Biochemist: How does a nanobody grip a surface that mixes greasy strand side chains with a polar, charged helix? Burying the first is favorable, but burying the second costs hydration unless it finds partners. That is the problem on the bacterial iron-sulfur protein Ycf34.

The target sequence is: MCICVDCRWVDRCQAYHAVERQHGVDHLSDVPDFEPRSPRIHVSVMDLPGGGAGIEWDVRACSSFTPDPGRWGRLRPGQAVPD

The starting nanobody is: DVQLVESGGGLVQAGGSLRLSCAASGFTIDEYDMYWGRQAPGKGREWVSGIILPGRYPAYASSVKGRFTISRDNAKNTLYLQMNNLKPEDTALYYCVKEYHPSGGGSYPYDHDVYWGQGTQVTVSS

Co-folded model of the target and the binder:
Amino acid sequence: MCICVDCRWVDRCQAYHAVERQHGVDHLSDVPDFEPRSPRIHVSVMDLPGGGAGIEWDVRACSSFTPDPGRWGRLRPGQAVPD
Amino acid sequence: DVQLVESGGGLVQAGGSLRLSCAASGFTIDEYDMYWGRQAPGKGREWVSGIILPGRYPAYASSVKGRFTISRDNAKNTLYLQMNNLKPEDTALYYCVKEYHPSGGGSYPYDHDVYWGQGTQVTVSS
């Protein structure tokens, strides 16, 4: 699970914007203007149907993390928070 | 068409260094997330390092952090992995990996499919 969903910068963060793209999730903003200092990612490699391997990653620690619990949900009321 | 050609692998003693290169064609390397992966004998594929756009953040697996450095040369359209202080457990086939969608390609859903090169063998003897 990506910590960025509880970060005040989630709708401006360039790293989370890349997470959204990598996960096929709609962007909160098309013009993220916040560059985090040191996002630390966790990566999973998985087998794909029909062969080959895929890569999924999310942010699990970040030097710029600023807690704002529930921020993603407040920006998108009624939607499930992306994993 | 996309091609990723890895080179620079070889046999090296523990504590030694190697630099891997990935010559890319068919796309512009600075427009995509790029990774290095590896596969040790009898093991599954493992992510090693990546450069994530648009922040251009290098990231590393915990097992290689502090020893490996990912970089790129946009003029040569080439990705690099500098591997220092190599250990026998680093023995693997090393792959250059390209993210499927460009960083500026919008918010379209995509699967986690990525492009893997053919790999270059790294063997670290103790």

Structural biologist: Every structure and binding outcome here is computed, not measured. Numbering runs sequentially along each chain, with no antibody scheme. Residues belong to the binder unless I call them the target's.

Biochemist: Is D33E+Y35G+E99D+Y110V predicted to weaken or strengthen binding?

Structural biologist: To weaken it greatly. In the starting design, D33 forms a salt bridge with target R21, Y35 rests on target I55 and hydrogen-bonds to target W57, and E99 and Y110 meet target Q22. The variant has no reliable placement. Losing two aromatic rings may hollow out the interface, but the four changes share the blame.

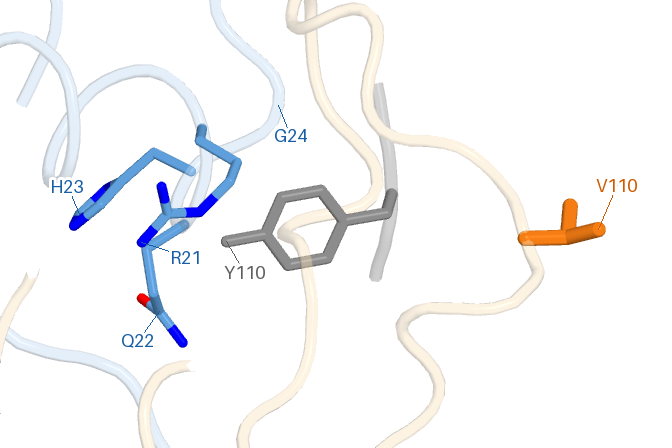
Y110V, overlaid on the earlier pose near target R21, Q22, H23 and G24, with the old side chain gray, the new orange and target residues blue. Only one of the repeated predictions is pictured each time, with dashes for its possible hydrogen bonds; only those that persist from model to model count as bonds in the text.

Biochemist: Relative to the parent sequence, still our starting design, is V97Y+V114T modelled as tighter or looser?

Structural biologist: Much looser, with no dependable pose. V114 lies against target I55, which V97 grazes. A bulky ring and a polar hydroxyl may fit poorly around that hydrocarbon side chain.

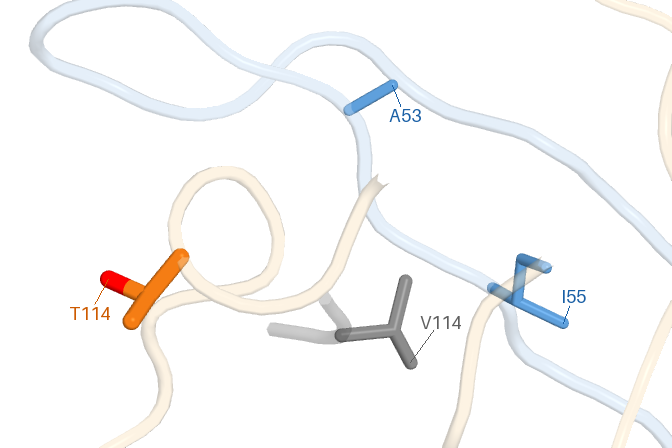
V114T, overlaid on the earlier pose beside target A53 and I55.

Biochemist: Will R56K+Y100R+D111E give stronger predicted engagement?

Structural biologist: Yes, stronger, and this becomes the parent sequence. None of these positions holds a steady contact with the target before or after, so the contacts don't explain the gain.

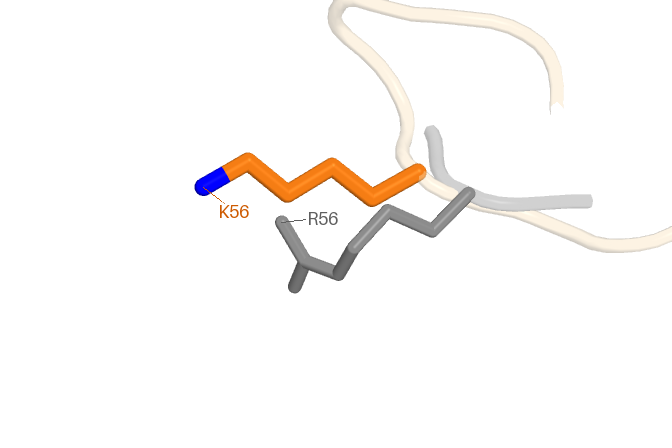
R56K, with no target residue near enough to draw.

Biochemist: Predict the consequence of Y57M+H101N.

Structural biologist: Probably no change in engagement, so the parent sequence stays. Methionine lies against target P39 as tyrosine does, and position 101 only brushes target R21 either way.

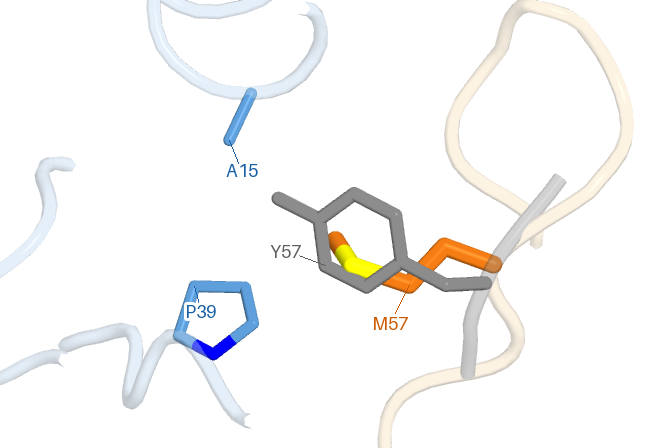
Y57M beside target A15 and P39.

Biochemist: With Y57M+P58I+S103Y+G106T, would predicted binding suffer?

Structural biologist: No, it is predicted to improve, and all four changes carry forward. M57 reaches target A15 and W57 as well as P39, a nonpolar patch suited to a flexible thioether. Where S103 grazes target R21, Y103 lies against target H17 and R21. I58 has no steady contact and T106 only light ones. Y108 gains packing and a hydrogen bond with target H27, while I52 leaves target I41 and Y110 leaves target Q22. Y57M also appears in the previous, neutral step, so it cannot take sole credit.

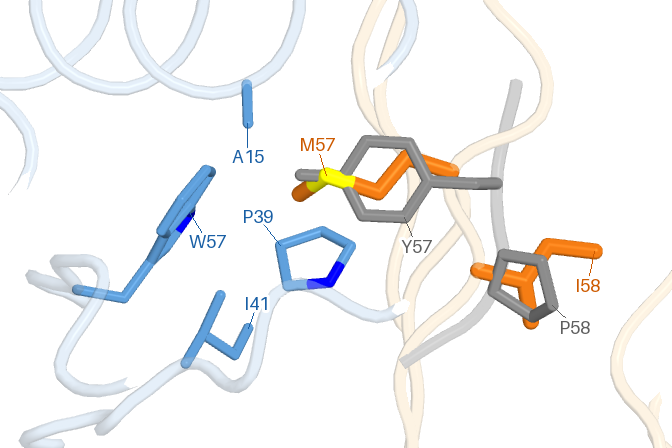
Y57M+P58I with target A15, P39, I41 and W57.

Biochemist: Does Y35L+L53I+K56R+Y110N weaken or strengthen modelled binding?

Structural biologist: It weakens it sharply. L35 touches target W57 but lacks tyrosine's hydrogen bond to it and its packing on target I55. Position 53 loses a backbone hydrogen bond to target R21, position 110 leaves target H23, and M57 leaves target W57. R56 gains a salt bridge with target E35, apparently too little compensation.

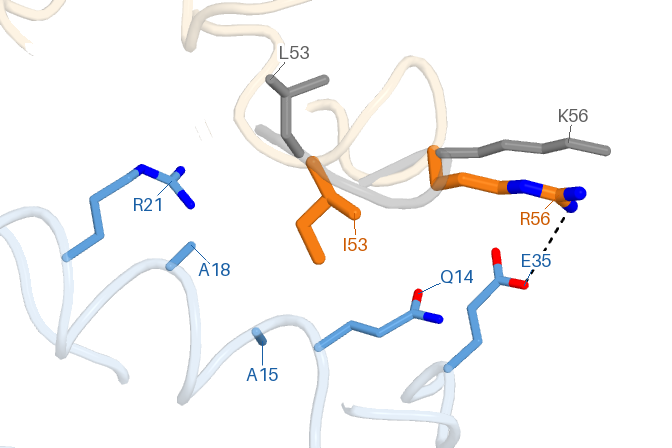
L53I+K56R with target Q14, A15, A18, R21 and E35.

Biochemist: Is I52P+A59G expected to bind more tightly or more loosely than the parent sequence?

Structural biologist: Far more loosely, and the prediction cannot place it with confidence. I52 normally meets target W57, and A59 meets target I41. Proline restricts the backbone and glycine removes a methyl group, so CDR2 may lose both shape and packing.

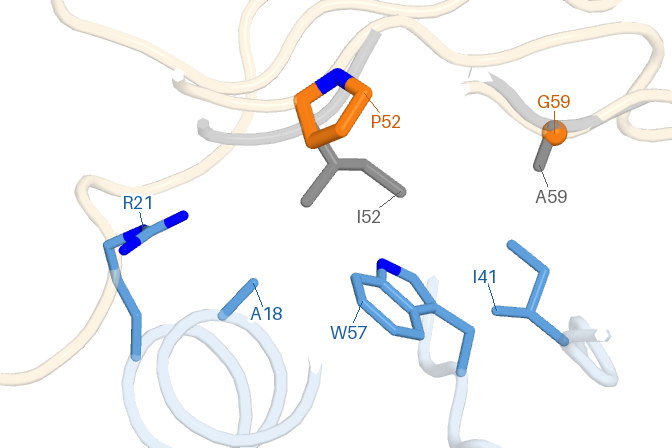
I52P+A59G, overlaid on the earlier pose with target A18, R21, I41 and W57.

Biochemist: Will G105D+Y110D let the modelled binder engage more strongly?

Structural biologist: No, about as strongly, so neither is kept. Position 105 still skims target H27, D110 only brushes target H23 where tyrosine packs, and Y108 loses its hold on target H27. Those lost contacts look dispensable.

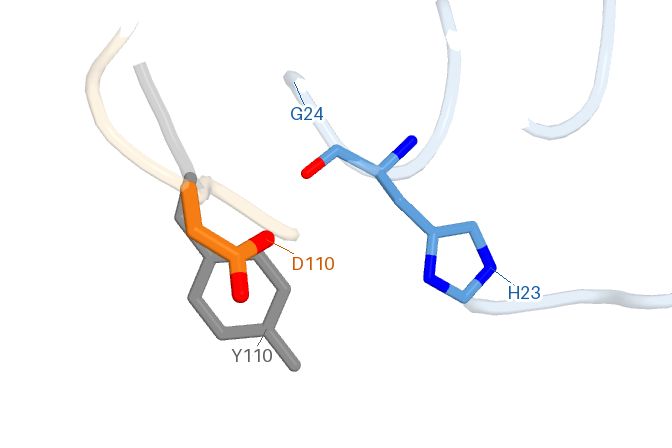
Y110D near target H23 and G24.

Biochemist: What do you predict for Y35K+L53A+Y108Q+Y110H?

Structural biologist: Probably much weaker engagement, with no trustworthy pose. The parent sequence uses Y35 at target I55 and W57, L53 at target R21, Y108 at target R21, G24 and H27, and Y110 at target H23. Burying lysine's charge beside isoleucine and tryptophan could be costly, though this step doesn't isolate it.

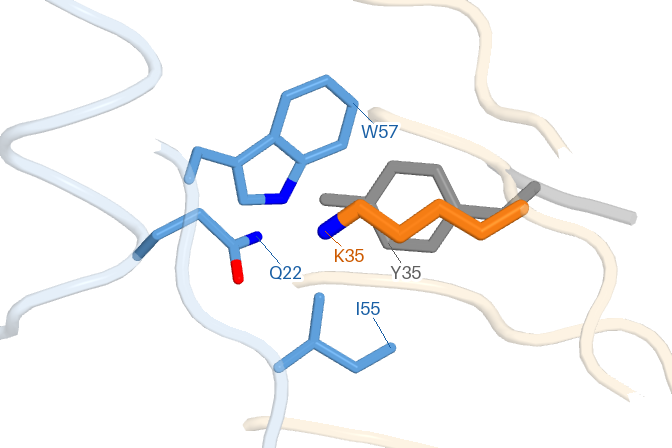
Y35K with target Q22, I55 and W57.

Biochemist: If I52S+V97L+P102M+Y110F were made, would computed binding suffer?

Structural biologist: Yes, severely, and no convincing complex emerges. V97 and P102 make only glancing contacts beforehand, and phenylalanine retains the ring that Y110 sets against target H23. I suspect the small, polar serine, which replaces I52's hydrocarbon against target W57, but that is inference.

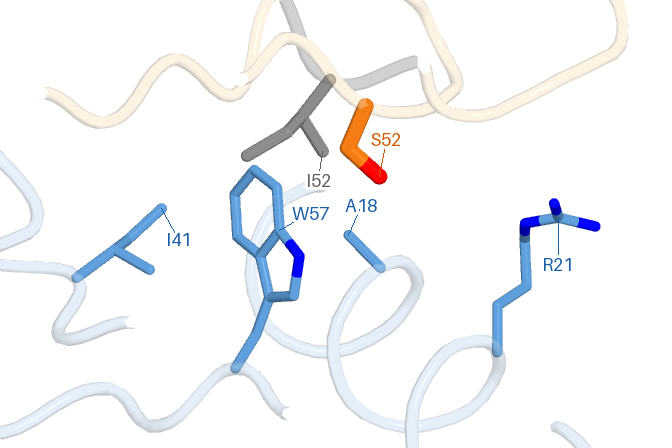
I52S with target A18, R21, I41 and W57.

Biochemist: Does Y103G+Y108R weaken or strengthen predicted binding?

Structural biologist: Neither; it's steady, and the parent sequence stands. Y103's packing on target H17 and R21, and Y108's on target R21, G24 and H27, dwindle to light touches, and the hydrogen bond to target H27 goes. L53 settles against target R21 and D113 against target L48, perhaps offsetting the loss. Neither ring seems essential.

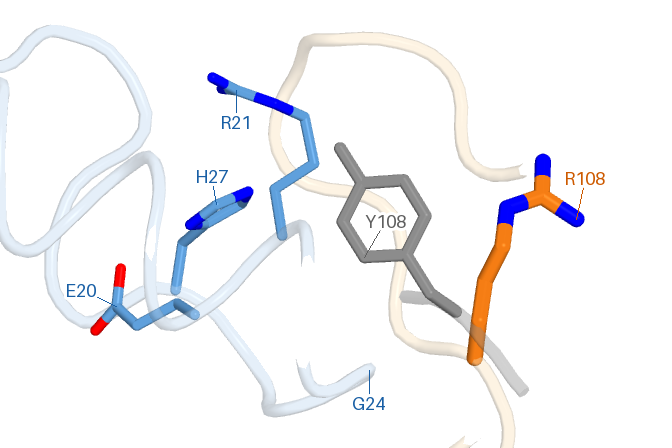
Y108R with target E20, R21, G24 and H27.

Biochemist: Is D33P+I52Y+Y108V+H112F a tighter or looser binder in the prediction?

Structural biologist: Looser. P33 gives up the salt bridge with target R21, V108 retains only its contact with that arginine, and Y35 loses its hydrogen bond to target W57. Y52 still meets target W57, and F112 keeps the backbone pairing with target I55, which needs no particular side chain. New backbone bonds from P102 and T106 to target R21 apparently don't cover the losses.

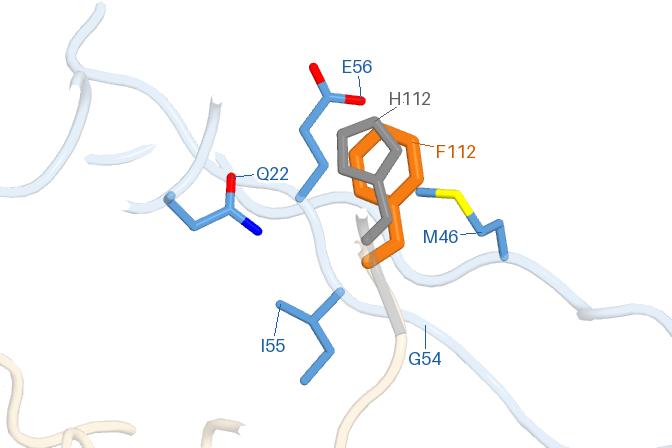
H112F with target Q22, M46, G54, I55 and E56.

Biochemist: Will Y108G+Y110K make predicted engagement stronger?

Structural biologist: Yes, and both enter the parent sequence. G108 merely grazes target G24, K110 gives up tyrosine's contact with target H23, and Y103 stops packing on target R21. T106, however, now nestles against target G24 and H27. Glycine may let the loop settle closer, though the two changes aren't separated.

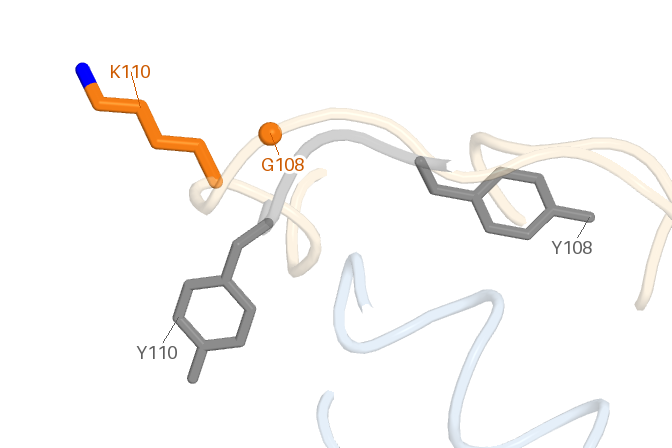
Y108G+Y110K, with the old binder overlaid on the new pose and no target residue near enough to draw.

Biochemist: Predict the effect of P54L+G105I+S107G+D113E.

Structural biologist: Probably weaker engagement. L54 loses proline's contact with target Q14, M57 leaves target A15 and W57, and Y103 leaves target H17. Positions 105 and 107 remain marginal. There are gains, including E113 against target L48 and a K56 hydrogen bond to target Q14, but removing the rigid proline may rearrange CDR2 unfavorably.

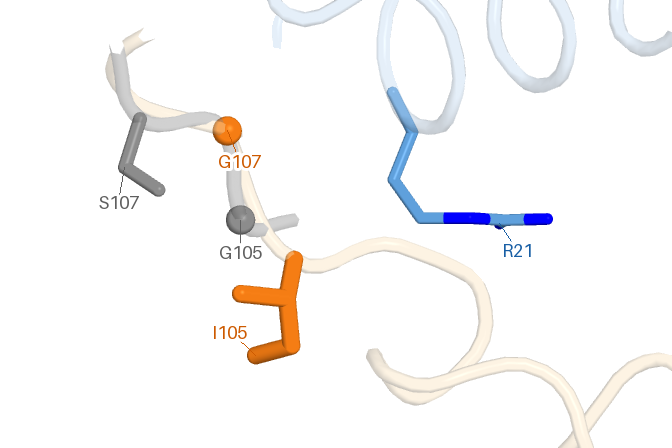
G105I+S107G near target R21.

Biochemist: Would modelled binding suffer with Y35R+Y103L+H112F+V114R?

Structural biologist: Yes, badly, leaving no credible pose. In the parent sequence, Y35, H112 and V114 converge on target I55, while Y103 meets target H17 and R21. Two long, charged arginines around that isoleucine are a plausible cause.

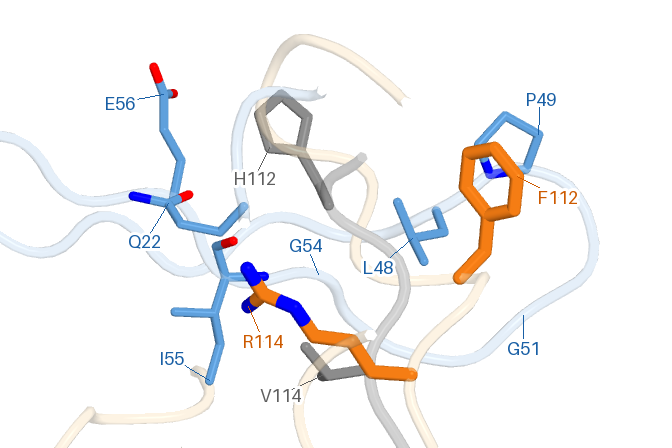
H112F+V114R, overlaid on the earlier pose near target residues including L48, G54, I55 and E56.

Biochemist: Is K56G+M57Y expected to weaken or strengthen binding?

Structural biologist: To weaken it. G56 loses lysine's packing on target E35. Y57 touches target P39 and hydrogen-bonds to its backbone, but lacks methionine's reach to target A15 and W57. Y103 and T106 lose packing too. Broad nonpolar contact may be worth more here than the added hydrogen bond.

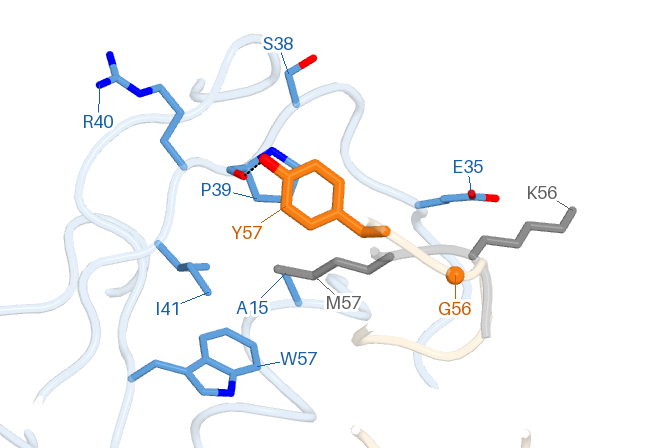
K56G+M57Y with target residues including A15, E35, P39 and W57.

Biochemist: Against the parent sequence, is L53W+G108L modelled as tighter or looser?

Structural biologist: Looser. Neither larger side chain gains real packing: W53 skims target R21 and P32 instead of Q14 and R21, and position 108 still grazes target G24. T106 loses its seat on target G24 and H27, suggesting that the added bulk displaces the loop.

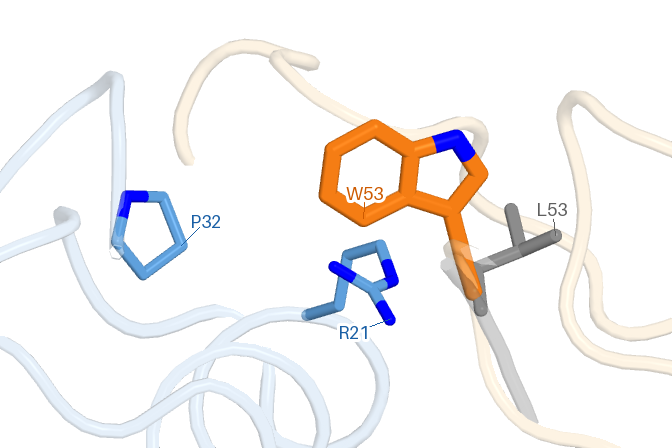
L53W near target R21 and P32.

Biochemist: Will D33E+Y35I+H101V engage the target more strongly in the prediction?

Structural biologist: No, far less strongly. E33 keeps the salt bridge with target R21 and adds a hydrogen bond to target W57, and V101 now packs against target R21. But I35, though still on target I55, cannot supply tyrosine's hydrogen bond, and P54, Y103 and T106 each lose packing. Hydrophobicity alone seems insufficient at position 35.

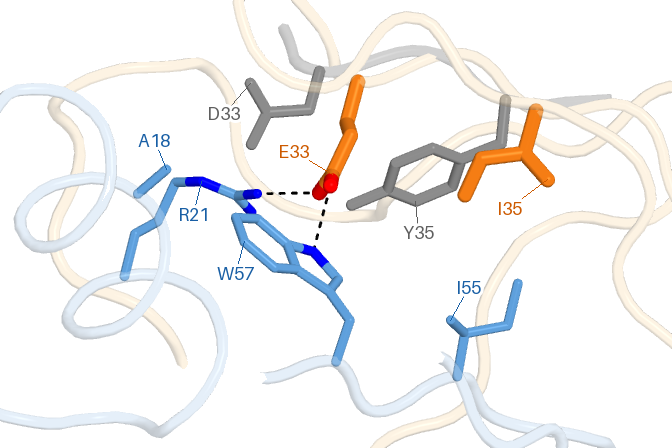
D33E+Y35I with target A18, R21, I55 and W57.

Biochemist: What is the predicted consequence of Y35N+L53I+M57A+G108D?

Structural biologist: Probably much weaker engagement, without a reliable pose. L53 and G108 touch only lightly in the parent sequence, whereas Y35 and M57 both engage target W57. Shortening both may leave that tryptophan and its nonpolar neighbors uncovered.

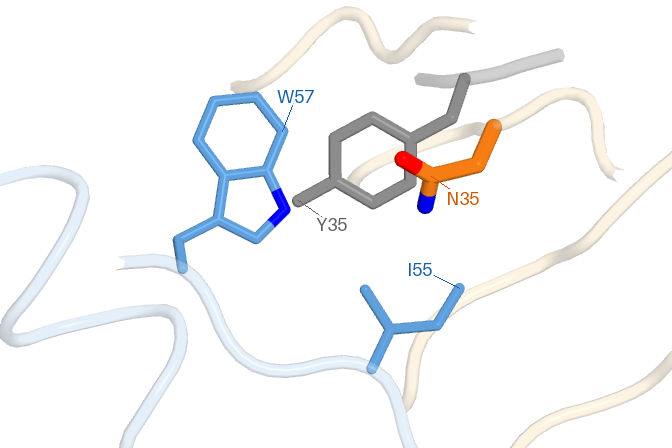
Y35N beside target I55 and W57.

Biochemist: Which design comes out best overall?

Structural biologist: The one carrying R56K+Y57M+P58I+Y100R+S103Y+G106T+Y108G+Y110K+D111E. It is predicted to bind far better than the start, with moderate confidence in its interface.

Its sequence is: DVQLVESGGGLVQAGGSLRLSCAASGFTIDEYDMYWGRQAPGKGREWVSGIILPGKMIAYASSVKGRFTISRDNAKNTLYLQMNNLKPEDTALYYCVKERHPYGGTSGPKEHDVYWGQGTQVTVSS

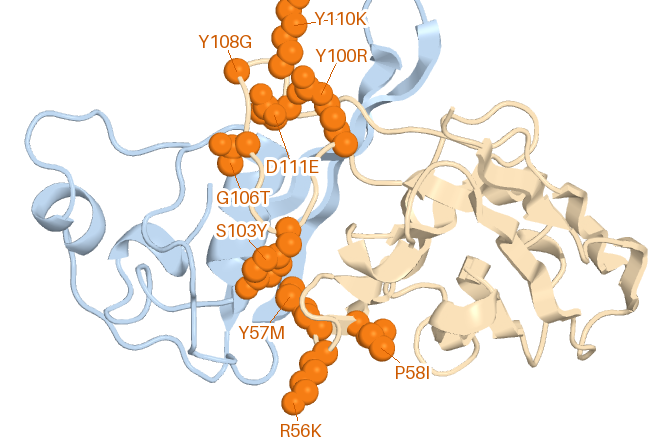
The whole final complex, with the target pale blue, the binder pale orange and side chains that differ from the start as orange spheres.

Biochemist: So what does this target want from a binder?

Structural biologist: The predictions favor nonpolar cover for its strands: Y35, V114 and W116 around target I55, I52 on target W57, and W47 and A59 on target I41. Tyrosine at 35 offers both a ring and a hydrogen bond, and every variant replacing it fares far worse, though always alongside other changes. The polar anchors are an acidic residue at 33 facing target R21 and the backbone of 112 pairing with target I55.

Around that core, they favor proline at 54 against target Q14, lysine at 56 by target E35, and flexible methionine at 57 across target A15, P39 and W57. In CDR3, the favored combination puts glycine at 108 and lays T106 against target G24 and H27, while the rings at 103, 108 and 110 appear negotiable. They argue against charged or small polar side chains around target I55, proline or serine at 52, and extra bulk at 53 and 108 that gains no packing.